A minibinder against a head tail connector protein

The starting design was a helical minibinder of 93 residues, set against a head tail connector protein from a viral metagenome. All structures and binding effects described here were predicted, and none was measured.

Target: MTTLKDLSLELTEFHDVPVPQLQRQLLLGLQELCKETWAYVEDLAMTTVASTAEHTLTPSNASTKVCGVKEATYTDSDSKKHDIPITNRENMNTESSTWQTTTSSDTSIEYIIYDGGTIIRLDKIPTAGGLAFTVRVALYPTADITFPGVLERHTEAVKDFARWKLFALPQAVAPWANPQLAEYHRQQWVSGMLGLKRKRGIGYGGARRVRMRWWC

Starting design: GVEELIRRAVQNRAGFEEAFNELQAPIFLREEEELSEEENRRFLENLARLIREAYRRGVVDLKKDVATQARFLYYMLGLEEEFPEFMRELESQ

Folding the sequences together gives this model.
Amino acid sequence: MTTLKDLSLELTEFHDVPVPQLQRQLLLGLQELCKETWAYVEDLAMTTVASTAEHTLTPSNASTKVCGVKEATYTDSDSKKHDIPITNRENMNTESSTWQTTTSSDTSIEYIIYDGGTIIRLDKIPTAGGLAFTVRVALYPTADITFPGVLERHTEAVKDFARWKLFALPQAVAPWANPQLAEYHRQQWVSGMLGLKRKRGIGYGGARRVRMRWWC
Amino acid sequence: GVEELIRRAVQNRAGFEEAFNELQAPIFLREEEELSEEENRRFLENLARLIREAYRRGVVDLKKDVATQARFLYYMLGLEEEFPEFMRELESQ
Repeated sequence: MTTLKDLSLELTEFHDVPVPQLQRQLLLGLQELCKETWAYVEDLAMTTVASTAEHTLTPSNASTKVCGVKEATYTDSDSKKHDIPITNRENMNTESSTWQTTTSSDTSIEYIIYDGGTIIRLDKIPTAGGLAFTVRVALYPTADITFPGVLERHTEAVKDFARWKLFALPQAVAPWANPQLAEYHRQQWVSGMLGLKRKRGIGYGGARRVRMRWWC
Repeated sequence: GVEELIRRAVQNRAGFEEAFNELQAPIFLREEEELSEEENRRFLENLARLIREAYRRGVVDLKKDVATQARFLYYMLGLEEEFPEFMRELESQ
């Protein structure tokens, strides 16, 4: 299991750079990778609660934060899973002026409203609650963590980001600076990110569904 | 806190490097990105104390061992214009 500290030891080009500064650049690279590709995800299991439309998205690891809501499902009384479309307040307001006060029959969830941050809202206010649902969130680390298995194969891209940033510094403050190497590692970072984004769009992260309301 | 770091920093080069990194970690590896003016001032005062004590004991050389890293840290904090005065005060010791 790899940490940012372990990875910083592989940045041998920068022996004059203090270790916390190497770790900082690696952390920023990992954050950018997670935010751009949504490769780091977690399924948050929840249950609807009477009279409560809003739910907090709390990752299991305190050193992570939510950067997106990727998908959601609920499980009906027959144990069948149903996809829940993710939308925003702007779209809901366009559809109905009274959606915020509508109550639910507690048998389904039609929409989850997400406008960023850590709060989601159900389209209708549960009456009794008790409906199980799962929200798959995209995460990014806020501190040094042990790399999850899904991210371990991307350590080269994270190192390319750090090398790019450190070589790109002004030579007046960074004698290790090298604009040619900075551009090389920027291109390697971009190449790695393009591959991840292509996998996300084709097969990584599951099947994509086109909904009529979403293309309007 | 900083007194313990100084004790290690004046013993040998490895102790200085450990203390130097430990002083930086709460600043650059924290969840919050911005420092208050008080936090910033306290960090820079502690940095100067650490370097001065290690220099007095012969553990580090200001030009060979410290200037590059300190200039870089001032740049990362957005304080590059204040770095020359920091070095002048440090060298005046």

The binder's second helix and the following loop lay along the target between Pro18 and Arg24. Its fourth helix bridged that stretch and a target loop spanning Leu169 to Trp176. Each mutant was made from the parent, the best binder design so far, and compared with it.

1. L29D replaced a loop leucine that rested on target Pro20, Gln23 and Arg24. All told, the mutant was predicted to bind far more weakly. No reliable complex emerged, perhaps because a short, charged aspartate could not cover the proline ring as leucine had.

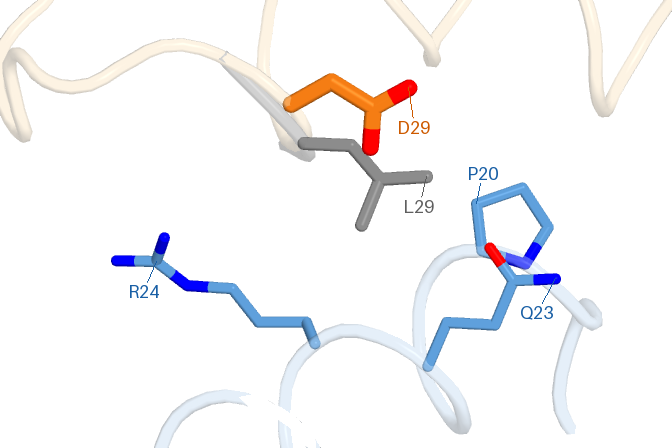
L29D overlaid on the parent's pose, with the old side chain gray, the new one orange, and target Pro20, Gln23 and Arg24 blue. Throughout, dashed lines are the polar contacts of just the one model drawn; the description keeps to bonds found in a majority of the models.

2. E18D/Q24A shortened two second-helix residues: Glu18, which had no lasting target contact, and Gln24, which touched target Pro18 and Pro20 and hydrogen-bonded to Gln21. The computed outcome was a large loss. The binder could not be placed with confidence. Losing the glutamine's contacts seemed the likelier cause, though the mutations were not separated.

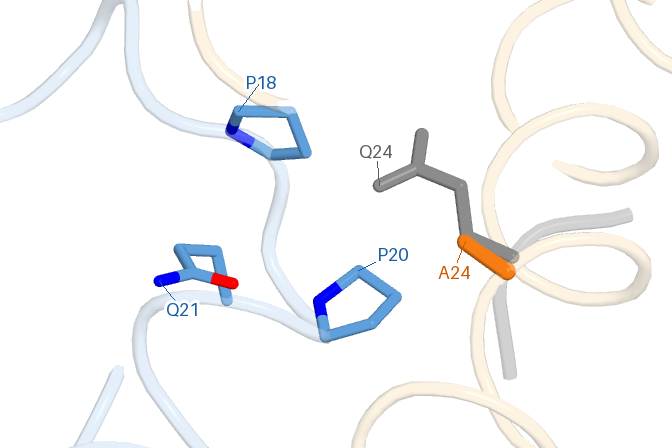
Q24A beside target Pro18, Pro20 and Gln21.

3. Q24Y/F72N changed that glutamine along with fourth-helix Phe72, which sat among target Val17, Pro18, Gln21, Leu169 and Trp176. The predicted call was far worse. The pose became uncertain. Asparagine probably filled the largely nonpolar hollow poorly, and tyrosine may have crowded the target's prolines.

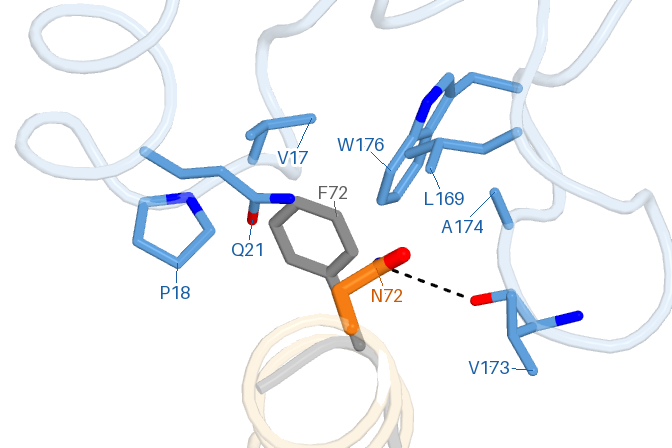
F72N among target residues including Val17, Pro18, Leu169 and Trp176.

4. L79Q put a polar side chain in the fifth helix, where leucine had no regular contact with the target. The mutant showed essentially unchanged modelled binding and was not kept. Glutamine also stayed off the interface, which probably explained the indifference.

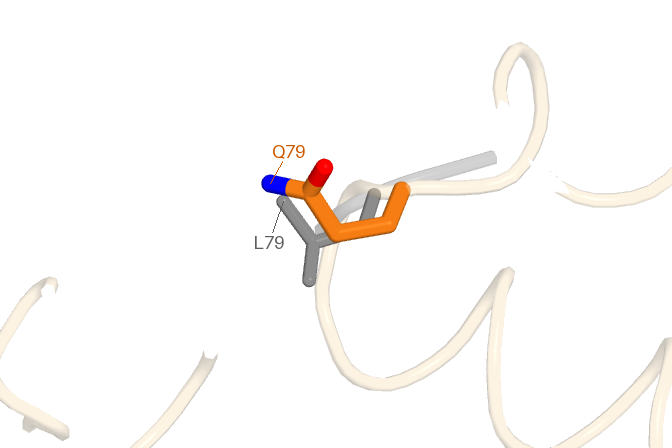
L79Q, with no target residue near enough to draw.

5. F28S removed a second-helix ring that leaned on target Gln21, at a position that also made a backbone hydrogen bond to target Arg24. With serine swapped in, predicted binding ended up weaker. Ser28 touched target Pro20 and hydrogen-bonded to Gln21, while binder Gln24 and Gln69 lost their hydrogen bonds to the target. The new bond apparently did not repay that rearrangement.

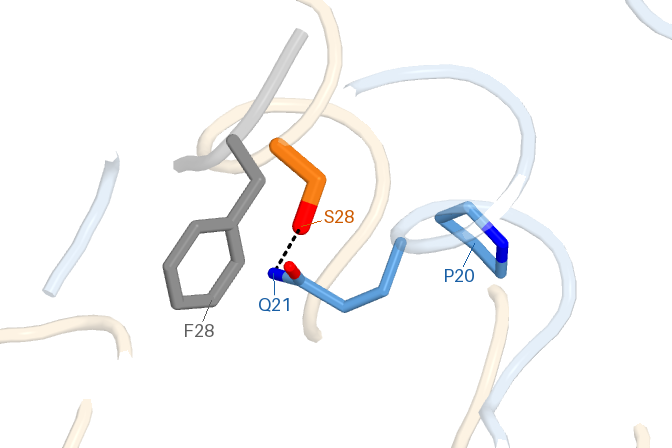
F28S beside target Pro20 and Gln21.

6. L29I/Q69F altered the leucine over target Pro20, Gln23 and Arg24, and fourth-helix Gln69, which touched target Pro18 and hydrogen-bonded to the Asp16 backbone. Overall, the mutant was expected to bind much more weakly. It had no dependable pose. Phenylalanine's side chain could not supply that bond, and isoleucine branched differently, so either could have mattered.

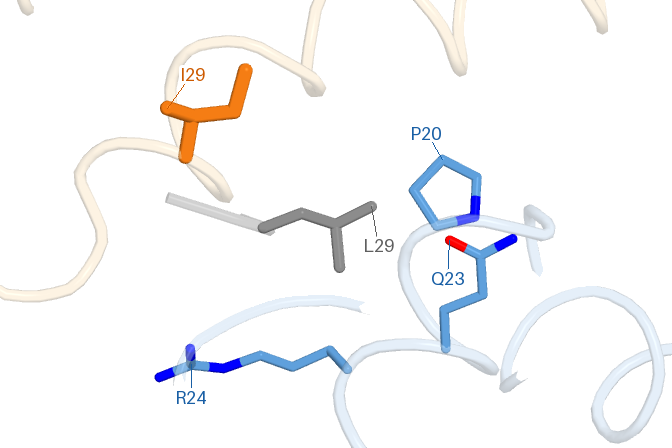
L29I overlaid on the parent's pose, with target Pro20, Gln23 and Arg24.

7. F72W enlarged the ring held among target Val17, Pro18, Gln21, Leu169 and Trp176. Against the parent, the predicted result was a heavy loss. No convincing complex formed, suggesting that the hollow could not accommodate tryptophan's bulk.

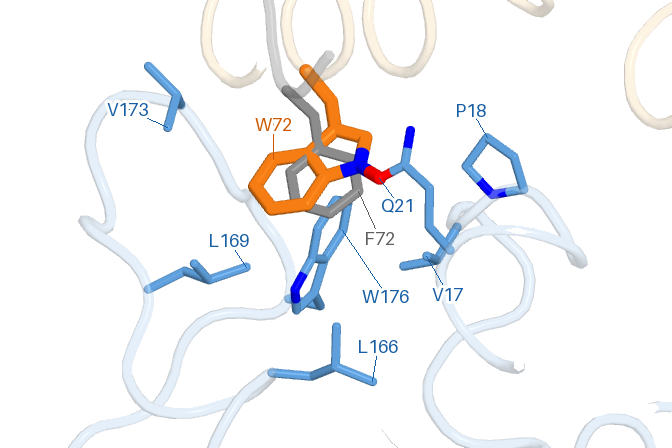
F72W among target residues including Val17, Pro18, Leu169 and Trp176.

8. L35P/R49E changed a loop leucine and a third-helix arginine, neither in steady touch with the target. The mutant showed better predicted binding and became the parent. Both new residues stayed off the interface, but binder Arg71 gained a hydrogen bond to the target's Ala172 backbone, and binder Glu31 lost its salt bridge to target Lys65. These shifts did not clearly explain the gain; a stiffer loop or the charge reversal may have helped.

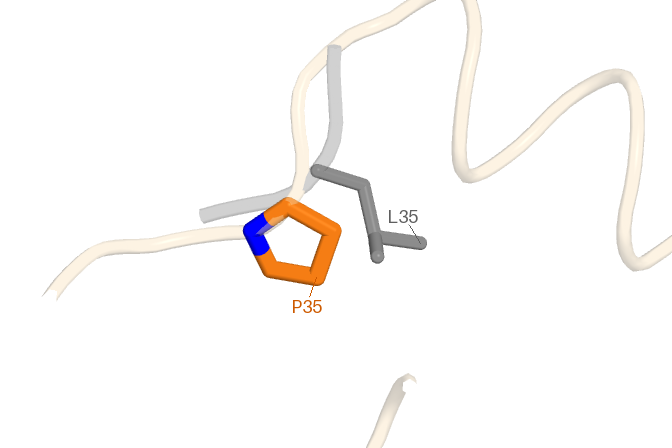
L35P, with no target residue within drawing range.

9. I51L moved a side-chain branch at a third-helix position lacking persistent target contact. With leucine in place, the design ended up a stronger binder in the prediction and became the parent. Leu51 made no regular target contact either, and binder Arg71 lost its new hydrogen bond. The contacts left the gain unexplained, although leucine generally suits helices better than isoleucine.

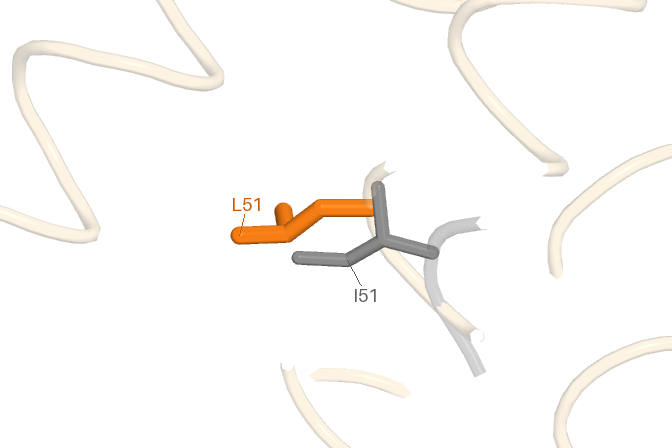
I51L, with no target residue close enough to show.

10. F28Y/L73P added a hydroxyl to the ring now lying against target Gln21 and Arg24, and replaced a leucine that touched target Gln21. Taken together, the mutations greatly weakened computed binding. The binder found no clear placement. Proline probably disrupted the fourth helix beside binder Phe72, though tyrosine could have contributed.

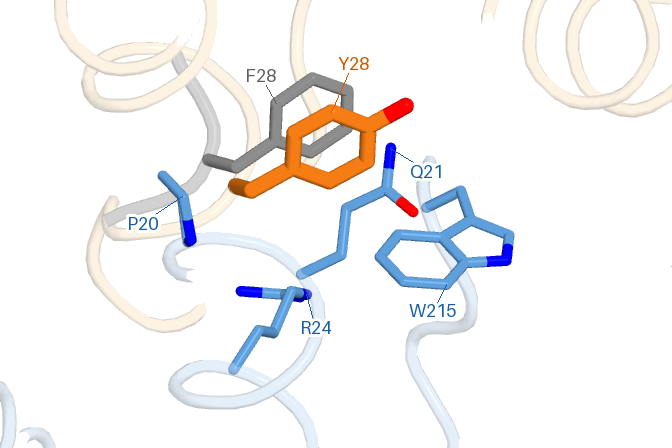
F28Y with target Pro20, Gln21, Arg24 and Trp215.

11. Q24E/F28Y paired the same tyrosine with an acid in place of the glutamine bonded to target Gln21. The modelled outcome was a large loss. No trustworthy pose remained. Glutamate lacks the amide's hydrogen-bond donor and may have fitted poorly against the target's prolines, but its effect was not isolated.

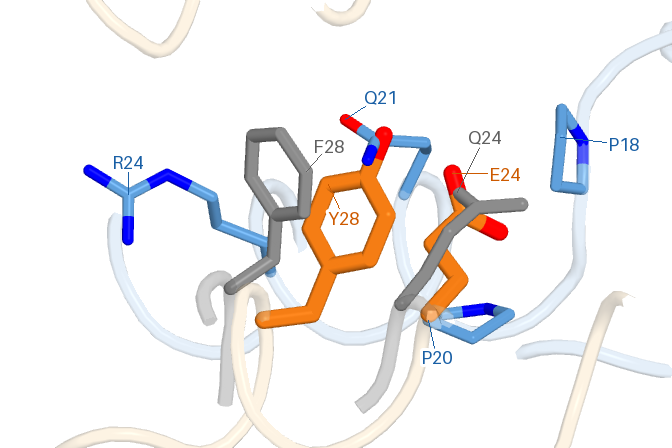
Q24E/F28Y overlaid on the parent's pose, with target Pro18, Pro20, Gln21 and Arg24.

12. F28Q/E31M replaced the ring on target Gln21 and Arg24, and a loop glutamate that by now hydrogen-bonded to target Ser63 and Thr142. The computed verdict was much worse. The complex was poorly defined, plausibly because aromatic packing and polar bonds were removed together.

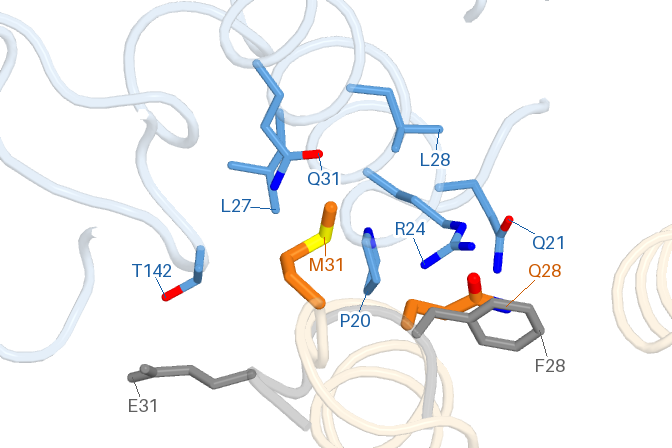
F28Q/E31M overlaid on the parent's pose, with target residues including Gln21, Arg24 and Thr142.

13. Q24V changed only the glutamine that lay on target Pro18 and Pro20 and bonded to Gln21. The mutant showed far poorer predicted binding. Its placement was unreliable, probably because valine offered neither the reach nor the amide of glutamine.

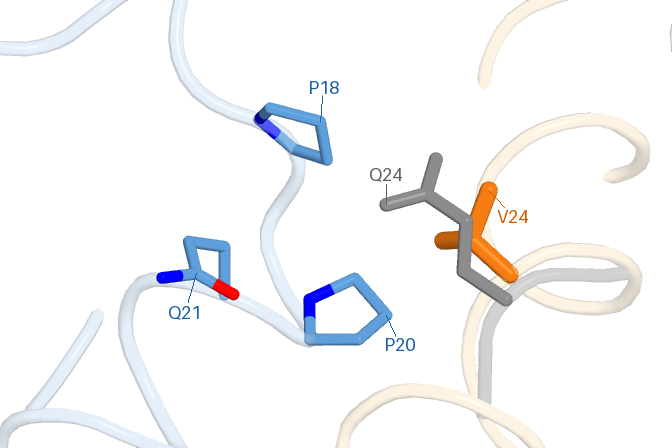
Q24V beside target Pro18, Pro20 and Gln21.

14. Q24L/L73Y altered two residues that met target Gln21, the first by a hydrogen bond and the second by packing. After the swap, expected binding was much weaker. Leu24 still touched target Pro18 and Pro20, and Tyr73 took over bonding to target Gln21, but binder Leu29, Gln69 and Phe72 lost packing against target Arg24, Pro18 and Val17, respectively. The pair seemed to loosen the surrounding fit.

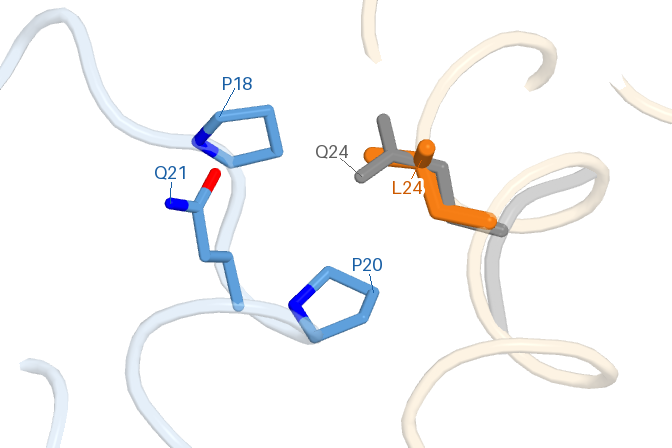
Q24L beside target Pro18, Pro20 and Gln21.

15. F28I exchanged the ring against target Gln21 and Arg24 for a branched aliphatic side chain. All told, the mutant was modelled to bind far more weakly. Ile28 met target Pro20 and Gln21 but not Arg24. Despite new contacts elsewhere, binder Gln24 left target Pro18, Thr68 left target Pro175, and Glu31 lost its bond to target Thr142. Hydrophobicity alone apparently could not replace the flat ring.

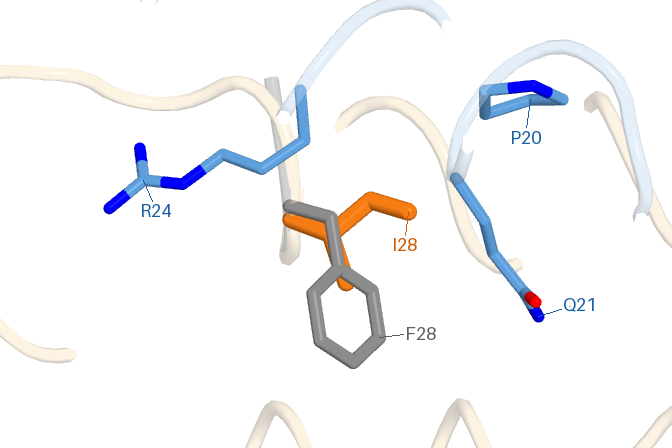
F28I beside target Pro20, Gln21 and Arg24.

16. F28E/Y75L removed that same ring and a fourth-helix tyrosine that covered target Leu169, Pro170 and Val173. Relative to the parent, the prediction was a steep loss. No credible pose was found. Any attraction between glutamate and target Arg24 presumably failed to offset the lost aromatic surface.

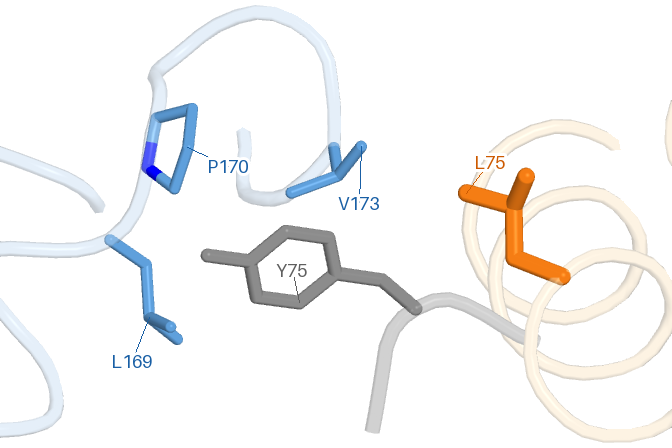
Y75L overlaid on the parent's pose, with target Leu169, Pro170 and Val173.

17. Q69F/M76E replaced the glutamine bonded to the target's Asp16 backbone and a methionine that only grazed target Gln21, Gln25 and Leu169. The predicted call was far worse. The binder's position was unresolved. The missing bond, a charge near target Leu169, or both could have been responsible.

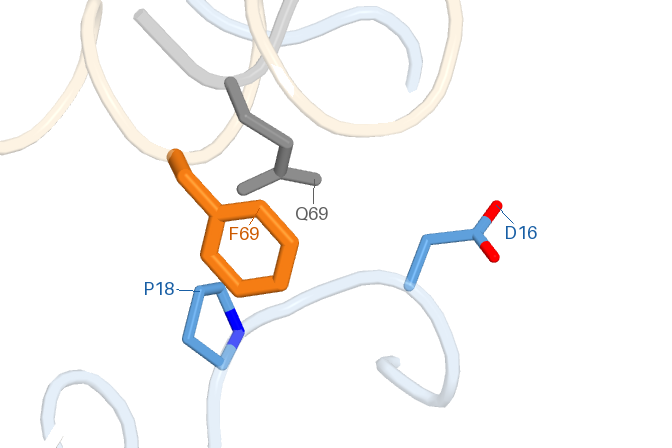
Q69F beside target Asp16 and Pro18.

The best design was L35P/R49E/I51L, with a confidently modelled interface and far better predicted binding than the start.

Final design: GVEELIRRAVQNRAGFEEAFNELQAPIFLREEEEPSEEENRRFLENLAELLREAYRRGVVDLKKDVATQARFLYYMLGLEEEFPEFMRELESQ

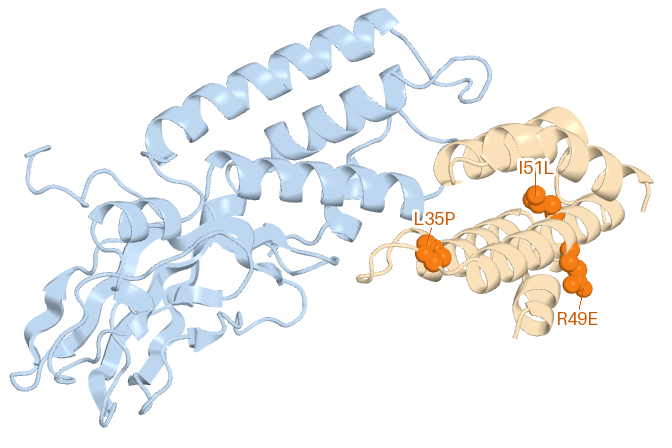
The final complex, with the target pale blue, the binder pale orange, and side chains that differ from the start as orange spheres.

The predictions favored a close fit around target Pro18, Pro20 and Gln21. On the binder's second helix and following loop, that meant a neutral amide at Gln24, a flat ring at Phe28 and a nonpolar Leu29. On the fourth helix, it meant a phenylalanine-sized ring at position 72. Binder Glu31 and Gln69 supplied hydrogen bonds, and Leu73 and Tyr75 supplied packing, although these four were changed only in double mutants.

The predictions disfavored aspartate at binder position 29, valine at 24, serine or isoleucine at 28, and a larger ring at 72. They favored keeping the contact residues intact and making changes in the supporting loop and third helix.